A methionine, set in a helix among glutamates and a phenylalanine, lay at the heart of the site on the target, a STAS domain-containing protein from Pseudomonadota. The binder was a 117-residue nanobody. All structures and outcomes described here were computed, and none was measured in an experiment.

Target sequence: MIYLDCSGVHFGSQLDEKHLFEWAMEISGVLRWEQDTLVVRTNLSQASLRDLLALFSRYQIPMAQLSQFRTSKNEDWFAAPKTYWYNRVFGKPAR

Starting nanobody: QVQLVESGGGLVQAGDSLRLSCAASGRLFRILWLGWFRQAPGKERERVASINTYNGATDYADSVKGRFTISRDNAKRTLYLQMNTLKPEDTAVYYCAAGGYRGRIYWGQGTQVTVSS

Computed backbone of the complex, before any changes:
């Protein structure tokens, strides 16, 4: 299992907070929340990883921890320098 | 409010099976996951199994994988734990749990499971 730290999120409203917690739980491979820690399966589908990237991006959750999902099988799309998440996940400039 | 009521605990022999039930009532807003925890004397409460109420994903502690099965009946608002091949080390108070936002956990009162060798 992978434990993702989602602490420090600023919520502008109650609905904003609701959306984070519920959206995360809809993602395939997400197991539960423990405090502000999201517990996720190690192996995620491409669709699930894209959803997680979008969630973290929109709520400004530190994305470097998502680099743990990199595998030889997903490298072509997940670690492609032109993706919107590349710098925030891998710390390298997008080309 | 969410209220959780466990049943099905008892005294059994090693190798036996038990099925725990948890009746959930009330309308508590946004239950994200349901689960079973246990606490043996002198030990910290530990997760046994959980189920994500949105995507159905299940998870198990390594010590119970292959022996225990979590399930639910959405129509009856009931959570189950099927415990097979029970061992003395499974002896504990078992708690039904429901997870809300920001780590809020609603607990049942617990049911004793005792496995004699």
């Amino acid at each position: 299992m992978i434990y993702l730290d989602c602490s420090g999120v600023h919520f502008g409203s109650q609905l904003d907070e609701k959306h984070l917690f519920e959206w995360a739980m809809e993602i395939s491979g997400v197991l539960r929340w423990e405090q502000d820690t999201l517990v996720v399966r190690t192996n995620l589908s491409q669709a699930s990883l894209r959803d997680l990237l979008a969630l973290f991006s929109r709520y400004q959750i530190p994305m470097a921890q998502l680099s743990q999902f990199r595998t030889s099988k997903n490298e072509d799309w997940f670690a492609a320098p032109k993706t919107y998440w590349y710098n925030r996940v891998f710390g390298k400039p997008a080309r | 409010q969410v209220q959780l009521v466990e049943s099905g605990g008892g005294l059994v022999q090693a190798g036996d099976s038990l099925r725990l039930s948890c009746a959930a009532s009330g309308r508590l807003f946004r239950i994200l996951w349901l689960g079973w925890f246990r606490q043996a004397p002198g030990k910290e409460r530990e997760r046994v199994a959980s189920i994500n109420t949105y995507n159905g994903a299940t998870d198990y502690a390594d010590s119970v994988k292959g022996r225990f099965t979590i399930s639910r009946d959405n129509a009856k608002r009931t959570l189950y734990l099927q415990m097979n091949t029970l061992k003395p080390e499974d002896t504990a108070v078992y708690y039904c749990a429901a997870g809300g936002y920001r780590g809020r956990i609603y607990w049942g009162q617990g049911t004793q499971v005792t496995v004699s060798s």

Residues were numbered sequentially along each chain, without an antibody numbering scheme. The target's helix presented E17, F21, E22, M25 and E26, and a loop led from it to a strand running from L31 to E34. Each step made one or two substitutions in the template, the best design up to that point, and was compared with it.

Step 1 changed L to Y at position 32 in CDR1 and D to A at position 59 in CDR2. The leucine had packed against target F21, M25 and W33, while the aspartate had touched target M1 and L31 and formed a salt bridge with target R32. The variant ranked far worse and could not be placed confidently on the target. Crowding by the tyrosine or loss of the charge pair could have been responsible.

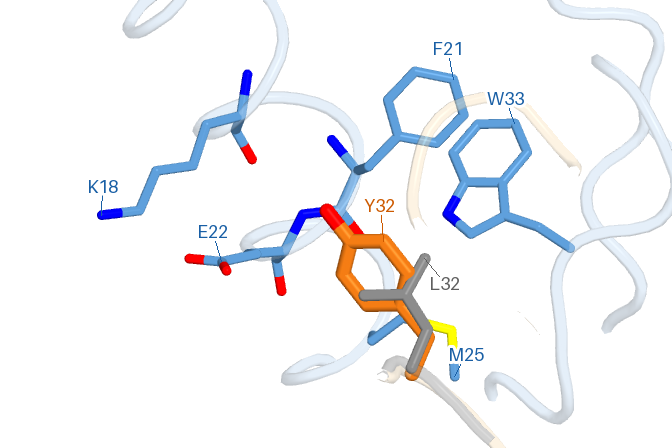
L to Y at position 32, overlaid on the template pose near target F21, M25 and W33, with the old side chain gray, the new one orange and target residues blue. The close-ups each come from a single predicted structure, whose polar contacts are dashed; the text counts only contacts that most of the models share.

Step 2 combined R to Y at position 30 in CDR1 with Y to N at position 54 in CDR2. The arginine had only grazed target E22, whereas the tyrosine had hydrogen-bonded to it and lain across target E22, M25 and E26. The result was a much poorer predicted binder with no reliable pose. Asparagine probably covered less of the helix, although the two effects were not separated.

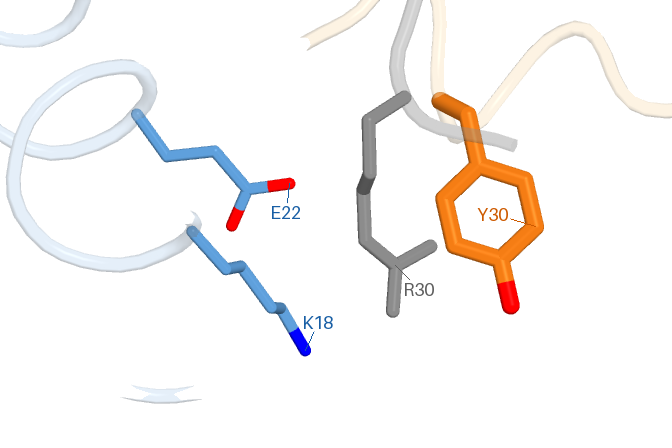
R to Y at position 30, overlaid on the template pose beside target K18 and E22.

Step 3 changed R to F at position 30, replacing only the arginine that brushed target E22. This was expected to reduce affinity. The phenylalanine packed on target K18, but binder Y101 stopped packing on target E22 and binder R102 lost its salt bridge to target D36. The new contact apparently did not make up for the disturbance to CDR3.

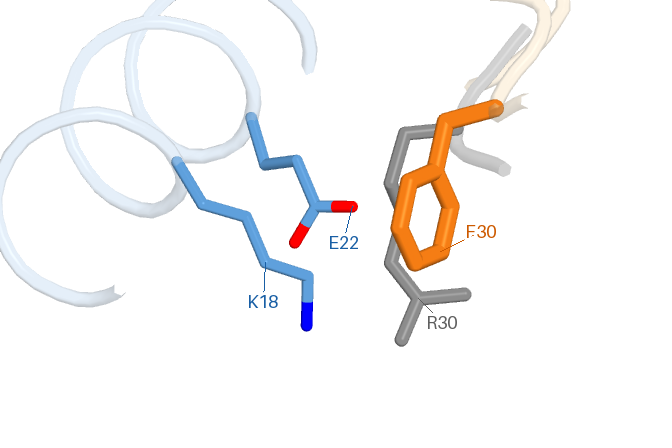
R to F at position 30, with target K18 and E22.

Step 4 changed S to T at position 50, a CDR2 serine in marginal contact with target R32. The variant ranked better and became the template. Threonine packed against that arginine, although binder Y101 no longer packed on target E22. The added methyl group probably filled space beside the arginine while the hydroxyl was retained.

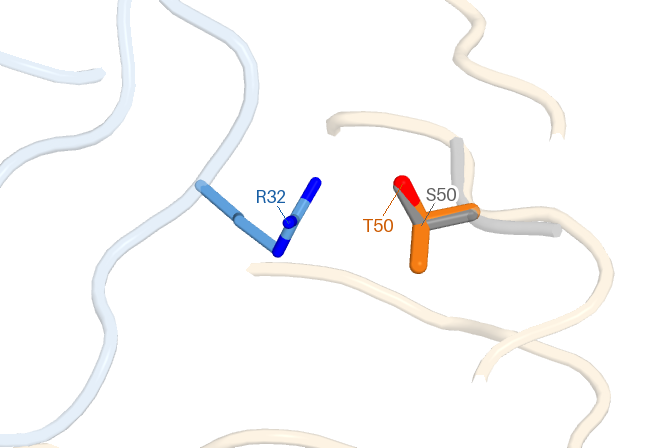
S to T at position 50, next to target R32.

Step 5 made two substitutions in CDR3, G to A at position 100 and Y to R at position 101. The glycine had no stable target contact, and the tyrosine had packed on target K18 and F21 and hydrogen-bonded to target E22. The pair was expected to reduce affinity sharply, and no dependable pose emerged. Alanine may have restricted the loop's shape, or the ring may have been needed in this template.

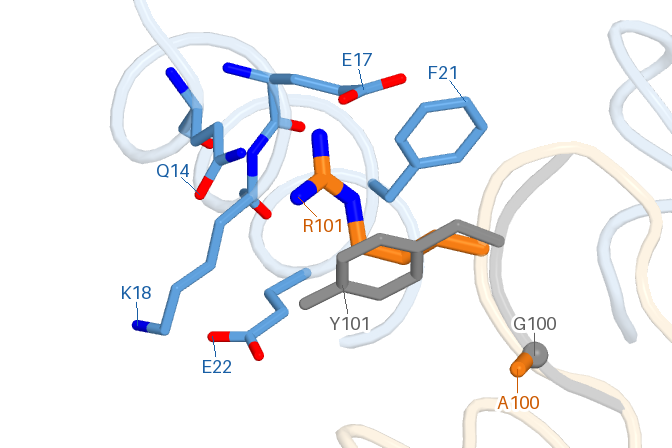
G to A at position 100 and Y to R at position 101, overlaid on the template pose near target E17, K18, F21 and E22.

Step 6 changed R to S at position 102. This CDR3 arginine had formed salt bridges with target E17 and D36 and rested on target F21. The serine variant was a far poorer predicted binder, and its placement was uncertain. Serine presumably lacked both the charge for the acidic residues and the length to lie along the aromatic ring.

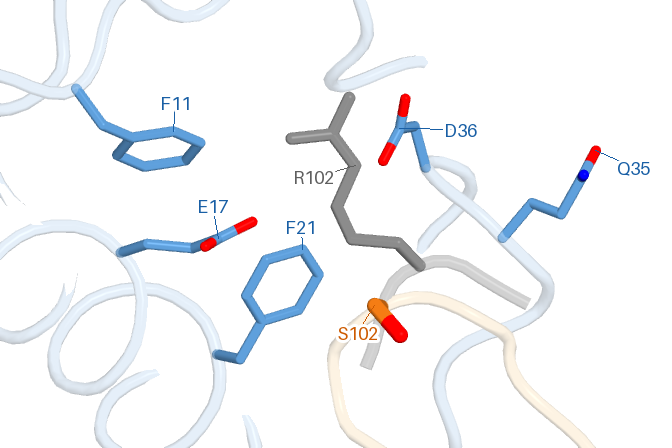
R to S at position 102, overlaid on the template pose among target E17, F21 and D36.

Step 7 changed N to D at position 52 in CDR2, where the asparagine had packed on target M25 and hydrogen-bonded to the backbone of target M25 and V30. Despite the similar shape, the variant ranked far worse and had no trustworthy pose. An amide can donate hydrogen bonds to backbone carbonyls, whereas a carboxylate cannot, and the added negative charge was probably unwelcome there.

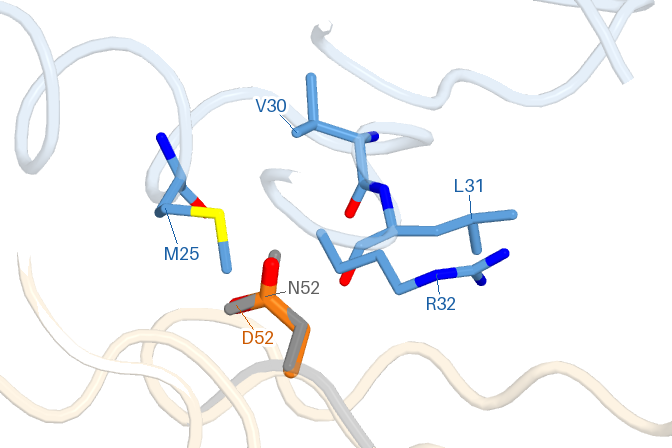
N to D at position 52, overlaid on the template pose near target M25 and V30.

Step 8 paired Y to D at position 54 with R to Y at position 102. The tyrosine had covered target E22, M25 and E26, and the arginine had engaged target E17, F21 and D36. A large reduction in affinity was expected, and the binding mode was unresolved. Both substitutions made the binder more negative opposite acidic residues, so either could have contributed.

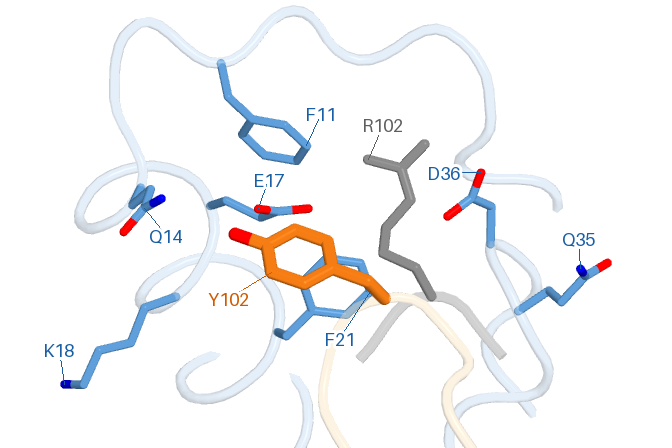
R to Y at position 102, overlaid on the template pose near target E17, F21 and D36.

Step 9 changed L to R at position 28 in CDR1 and T to I at position 58 in CDR2. The leucine had made no lasting target contact, and the threonine had hydrogen-bonded through its backbone to target R41. The variant was a better predicted binder and was carried forward. The arginine also stayed clear of the target, and the isoleucine kept the backbone bond. Elsewhere, binder W33 gained packing on target M25, binder T50 hydrogen-bonded to target R32, and binder Y101 again packed on target E22. Binder L32 left target F21 and W33, and binder R47 stopped packing on target R32. The benefit seemed indirect and could not be assigned to either substitution.

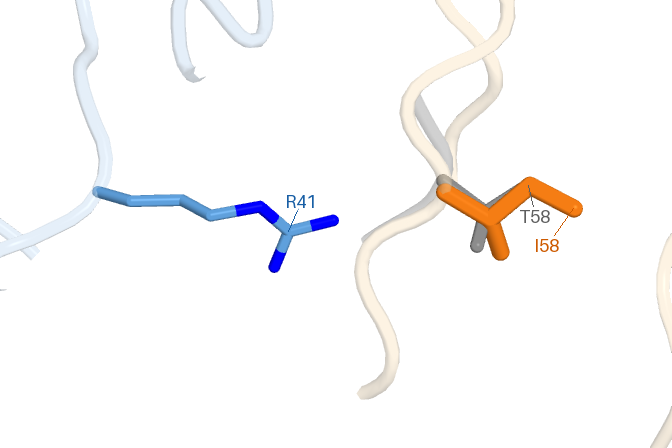
T to I at position 58, beside target R41.

Step 10 changed R to W at position 102, where the arginine now packed on target E17 and F21 and formed a salt bridge with E17. The variant ranked far worse, with no convincing pose. A large aromatic surface apparently could not stand in for a flexible, positively charged side chain.

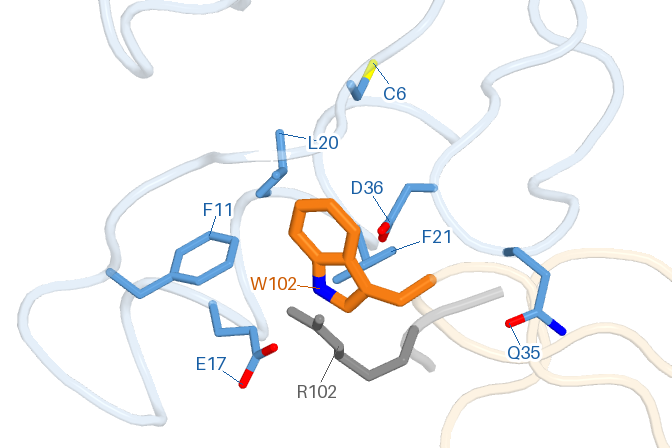
R to W at position 102, overlaid on the template pose near target F11, E17, F21 and D36.

Step 11 combined L to W at position 32, which had packed on target M25, with R to N at position 102, which had contacted target E17 and F21. This gave a much poorer predicted binder whose position was uncertain. Loss of the arginine could have sufficed, so little could be concluded about the tryptophan.

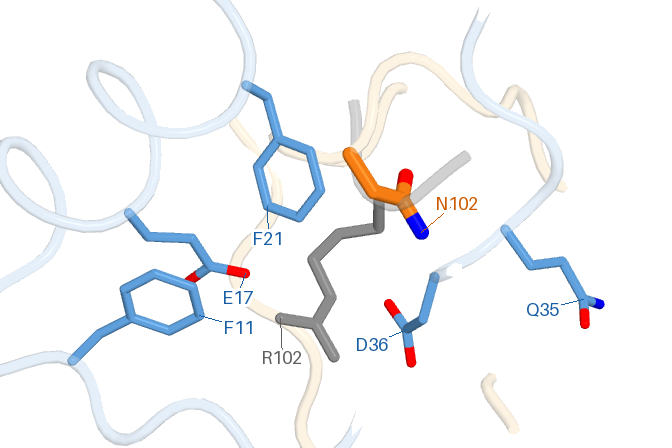
R to N at position 102, with target E17, F21 and D36.

Step 12 changed T to S at position 50 and R to G at position 102. The threonine had packed on and hydrogen-bonded to target R32, and the arginine had paired with target E17 and leaned on target F21. The substitutions were expected to reduce affinity greatly, and no pose was well supported. Serine had already been less favorable at position 50, but removing the arginine side chain was probably the larger cost.

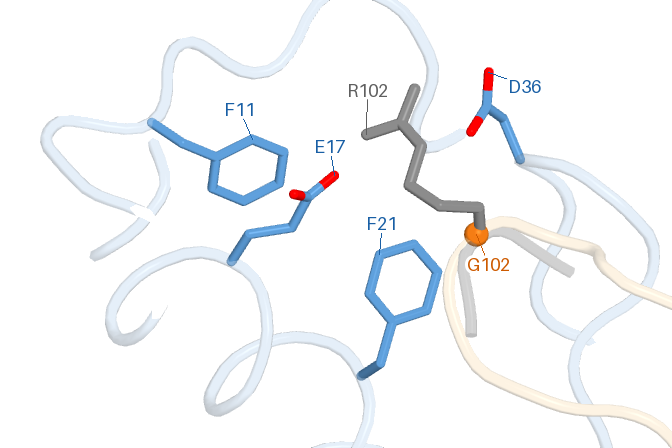
R to G at position 102, overlaid on the template pose near target E17, F21 and D36.

Step 13 altered CDR1, with F to D at position 29 and L to P at position 32. The phenylalanine had no persistent target contact, and the leucine had packed on target M25. The pair was expected to enhance affinity, and the variant became the template. The aspartate made no steady contact, and the proline only skimmed M25. Binder I105 gained packing on target E34, while binder Y54 lost its hydrogen bond to target E22, binder D59 left target M1, and binder Y101 left target K18. These contacts did not explain the gain, although a change in loop shape or stiffness was plausible.

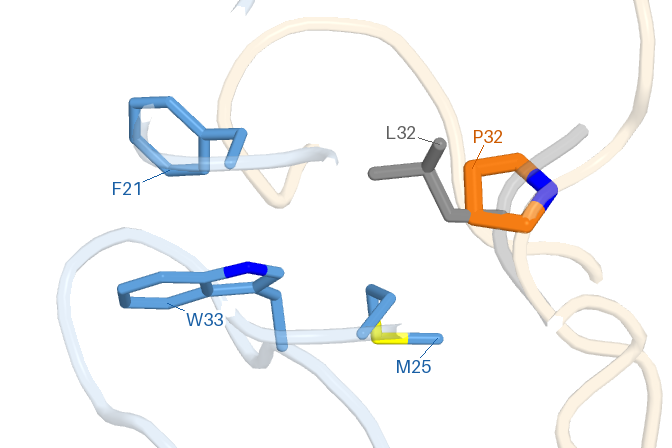
L to P at position 32, with target F21, M25 and W33.

Step 14 changed I to T at position 58, whose backbone bonded to target R41, and R to S at position 102, which in this template bridged target E17 and D36 and packed on F21. The variant ranked far worse. Threonine kept the backbone bond, and serine hydrogen-bonded to target E17. Binder Y54 regained its bond to target E22 and binder Y101 made new contacts with target Q14 and E17, but binder R47 and I105 lost their packing on target M1 and E34, respectively. Neutral contacts seemingly could not replace the salt bridges, in agreement with step 6.

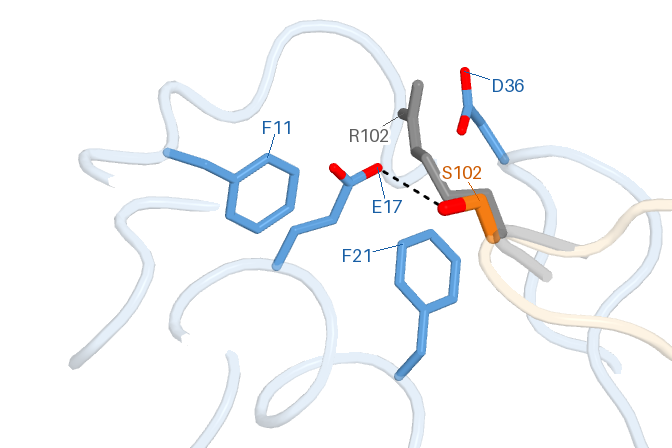
R to S at position 102, with target F11, E17, F21 and D36.

Step 15 combined N to D at position 52 with Y to F at position 54. The asparagine had bonded to the backbone of target M25 and V30, and the tyrosine had packed on target E22, M25 and E26. The outcome was a far poorer predicted binder that could not be positioned reliably. The aspartate was the likelier cause, having produced the same result alone.

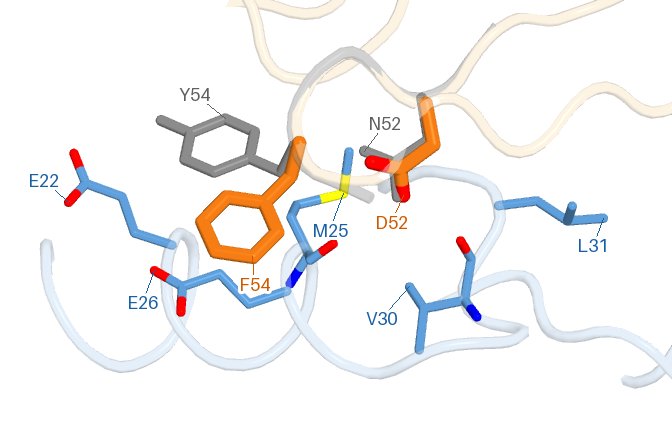
N to D at position 52 and Y to F at position 54, overlaid on the template pose near target E22, M25, E26 and V30.

Step 16 changed T to E at position 50, which had packed on target R32, and A to W at position 57, a CDR2 residue lightly touching target V30, L31 and R41. The variant ranked worse. The glutamate formed a salt bridge with target R32 and packed on target L31, and the tryptophan packed on target G29, L31 and R41. However, binder I58 lost its backbone bond to target R41, suggesting that the larger side chains had displaced the loop.

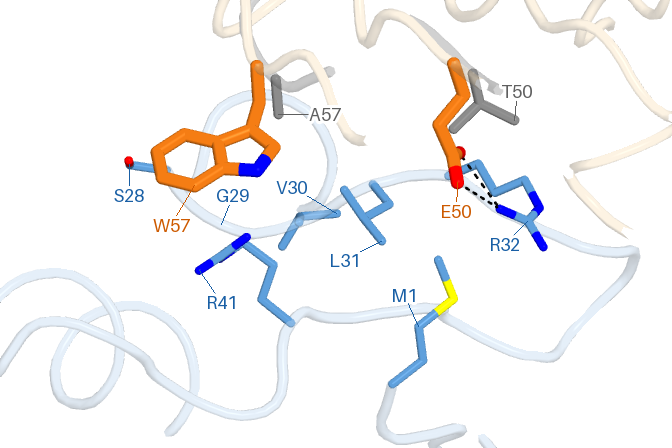
T to E at position 50 and A to W at position 57, with target G29, L31, R32 and R41.

Step 17 changed Y to R at position 101, where the tyrosine now hydrogen-bonded to target E17. Predicted affinity was essentially unchanged, and the template was kept. The arginine made no stable contact, so the tyrosine's bond appeared dispensable. The loss in step 5 may therefore have reflected the alanine at position 100, or the tyrosine's more extensive contacts in that earlier template.

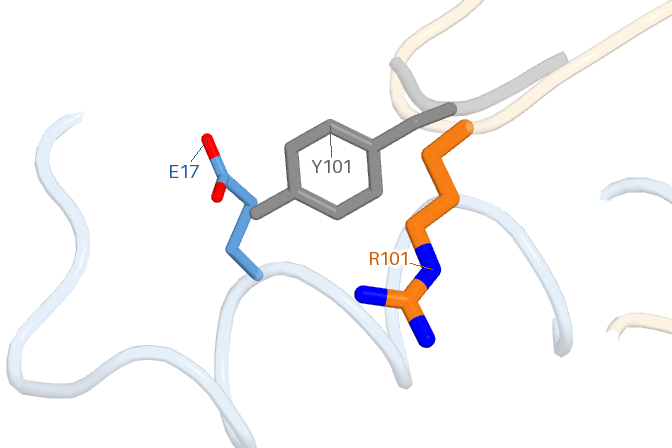
Y to R at position 101, near target E17.

Step 18 paired Y to F at position 54, which had packed on target E22, M25 and E26, with G to W at position 103, a CDR3 glycine joined to target Q35 by a backbone-to-backbone hydrogen bond. This was expected to reduce affinity. Phenylalanine preserved the packing, but tryptophan scarcely touched Q35. The backbone bond passed to binder R102, which stopped packing on target E17. Binder I105 left target E34, and binder Y101 gained packing on target F21 and W33. The pattern suggested that tryptophan had shifted CDR3, although a cost from the missing hydroxyl was not excluded.

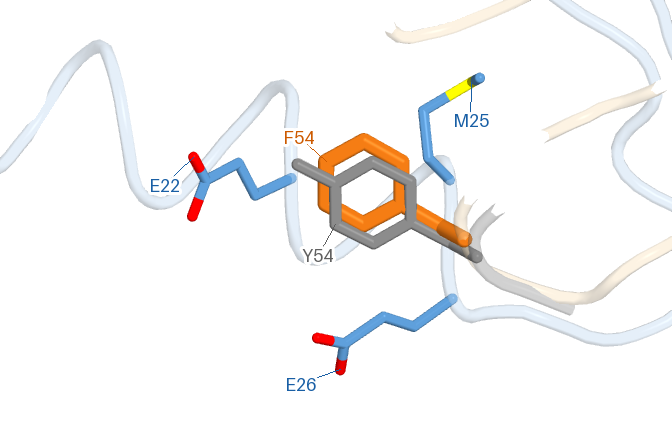
Y to F at position 54, against target E22, M25 and E26.

The best design overall was that of step 13, which ranked far better than the starting nanobody and had a confidently predicted interface. It carried L to R at position 28, F to D at position 29, L to P at position 32, S to T at position 50 and T to I at position 58.

Final nanobody: QVQLVESGGGLVQAGDSLRLSCAASGRRDRIPWLGWFRQAPGKERERVATINTYNGAIDYADSVKGRFTISRDNAKRTLYLQMNTLKPEDTAVYYCAAGGYRGRIYWGQGTQVTVSS

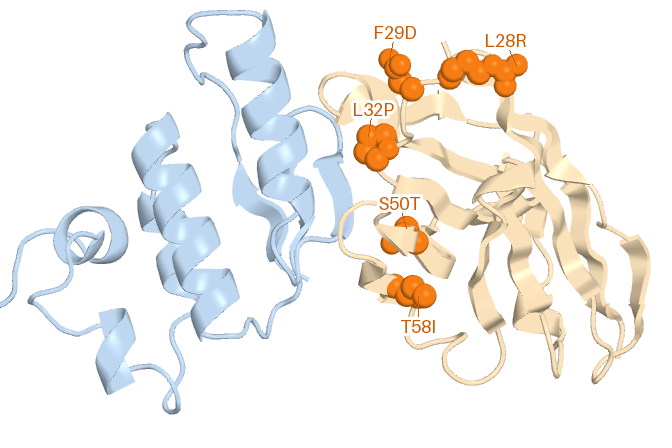
The final complex, with the target pale blue, the binder pale orange and the side chains that differ from the start shown as orange spheres.

The predictions favored a long, positive side chain at binder position 102, pairing with target E17 and D36 and resting on F21. Every variant without this arginine ranked far worse. They also favored a neutral amide at position 52 for the backbone of target M25 and V30, a small threonine at position 50 against target R32, and, less conclusively, an aromatic ring at position 54 across target E22, M25 and E26. Binder W33, which packed on target M25 and R32, and binder N55, which bonded to the backbone of target M25, I27 and V30, also carried the interface but were never varied.

The backbone bonds from binder I58 to target R41 and from binder G103 to target Q35 appeared worth preserving, whereas position 101 tolerated arginine in the final template. The predictions argued against aspartate at position 52, phenylalanine at position 30 and, on evidence from paired substitutions only, bulky residues at positions 57 and 103. They favored modest changes around the existing anchors over larger side chains that added contacts while disrupting their neighbors.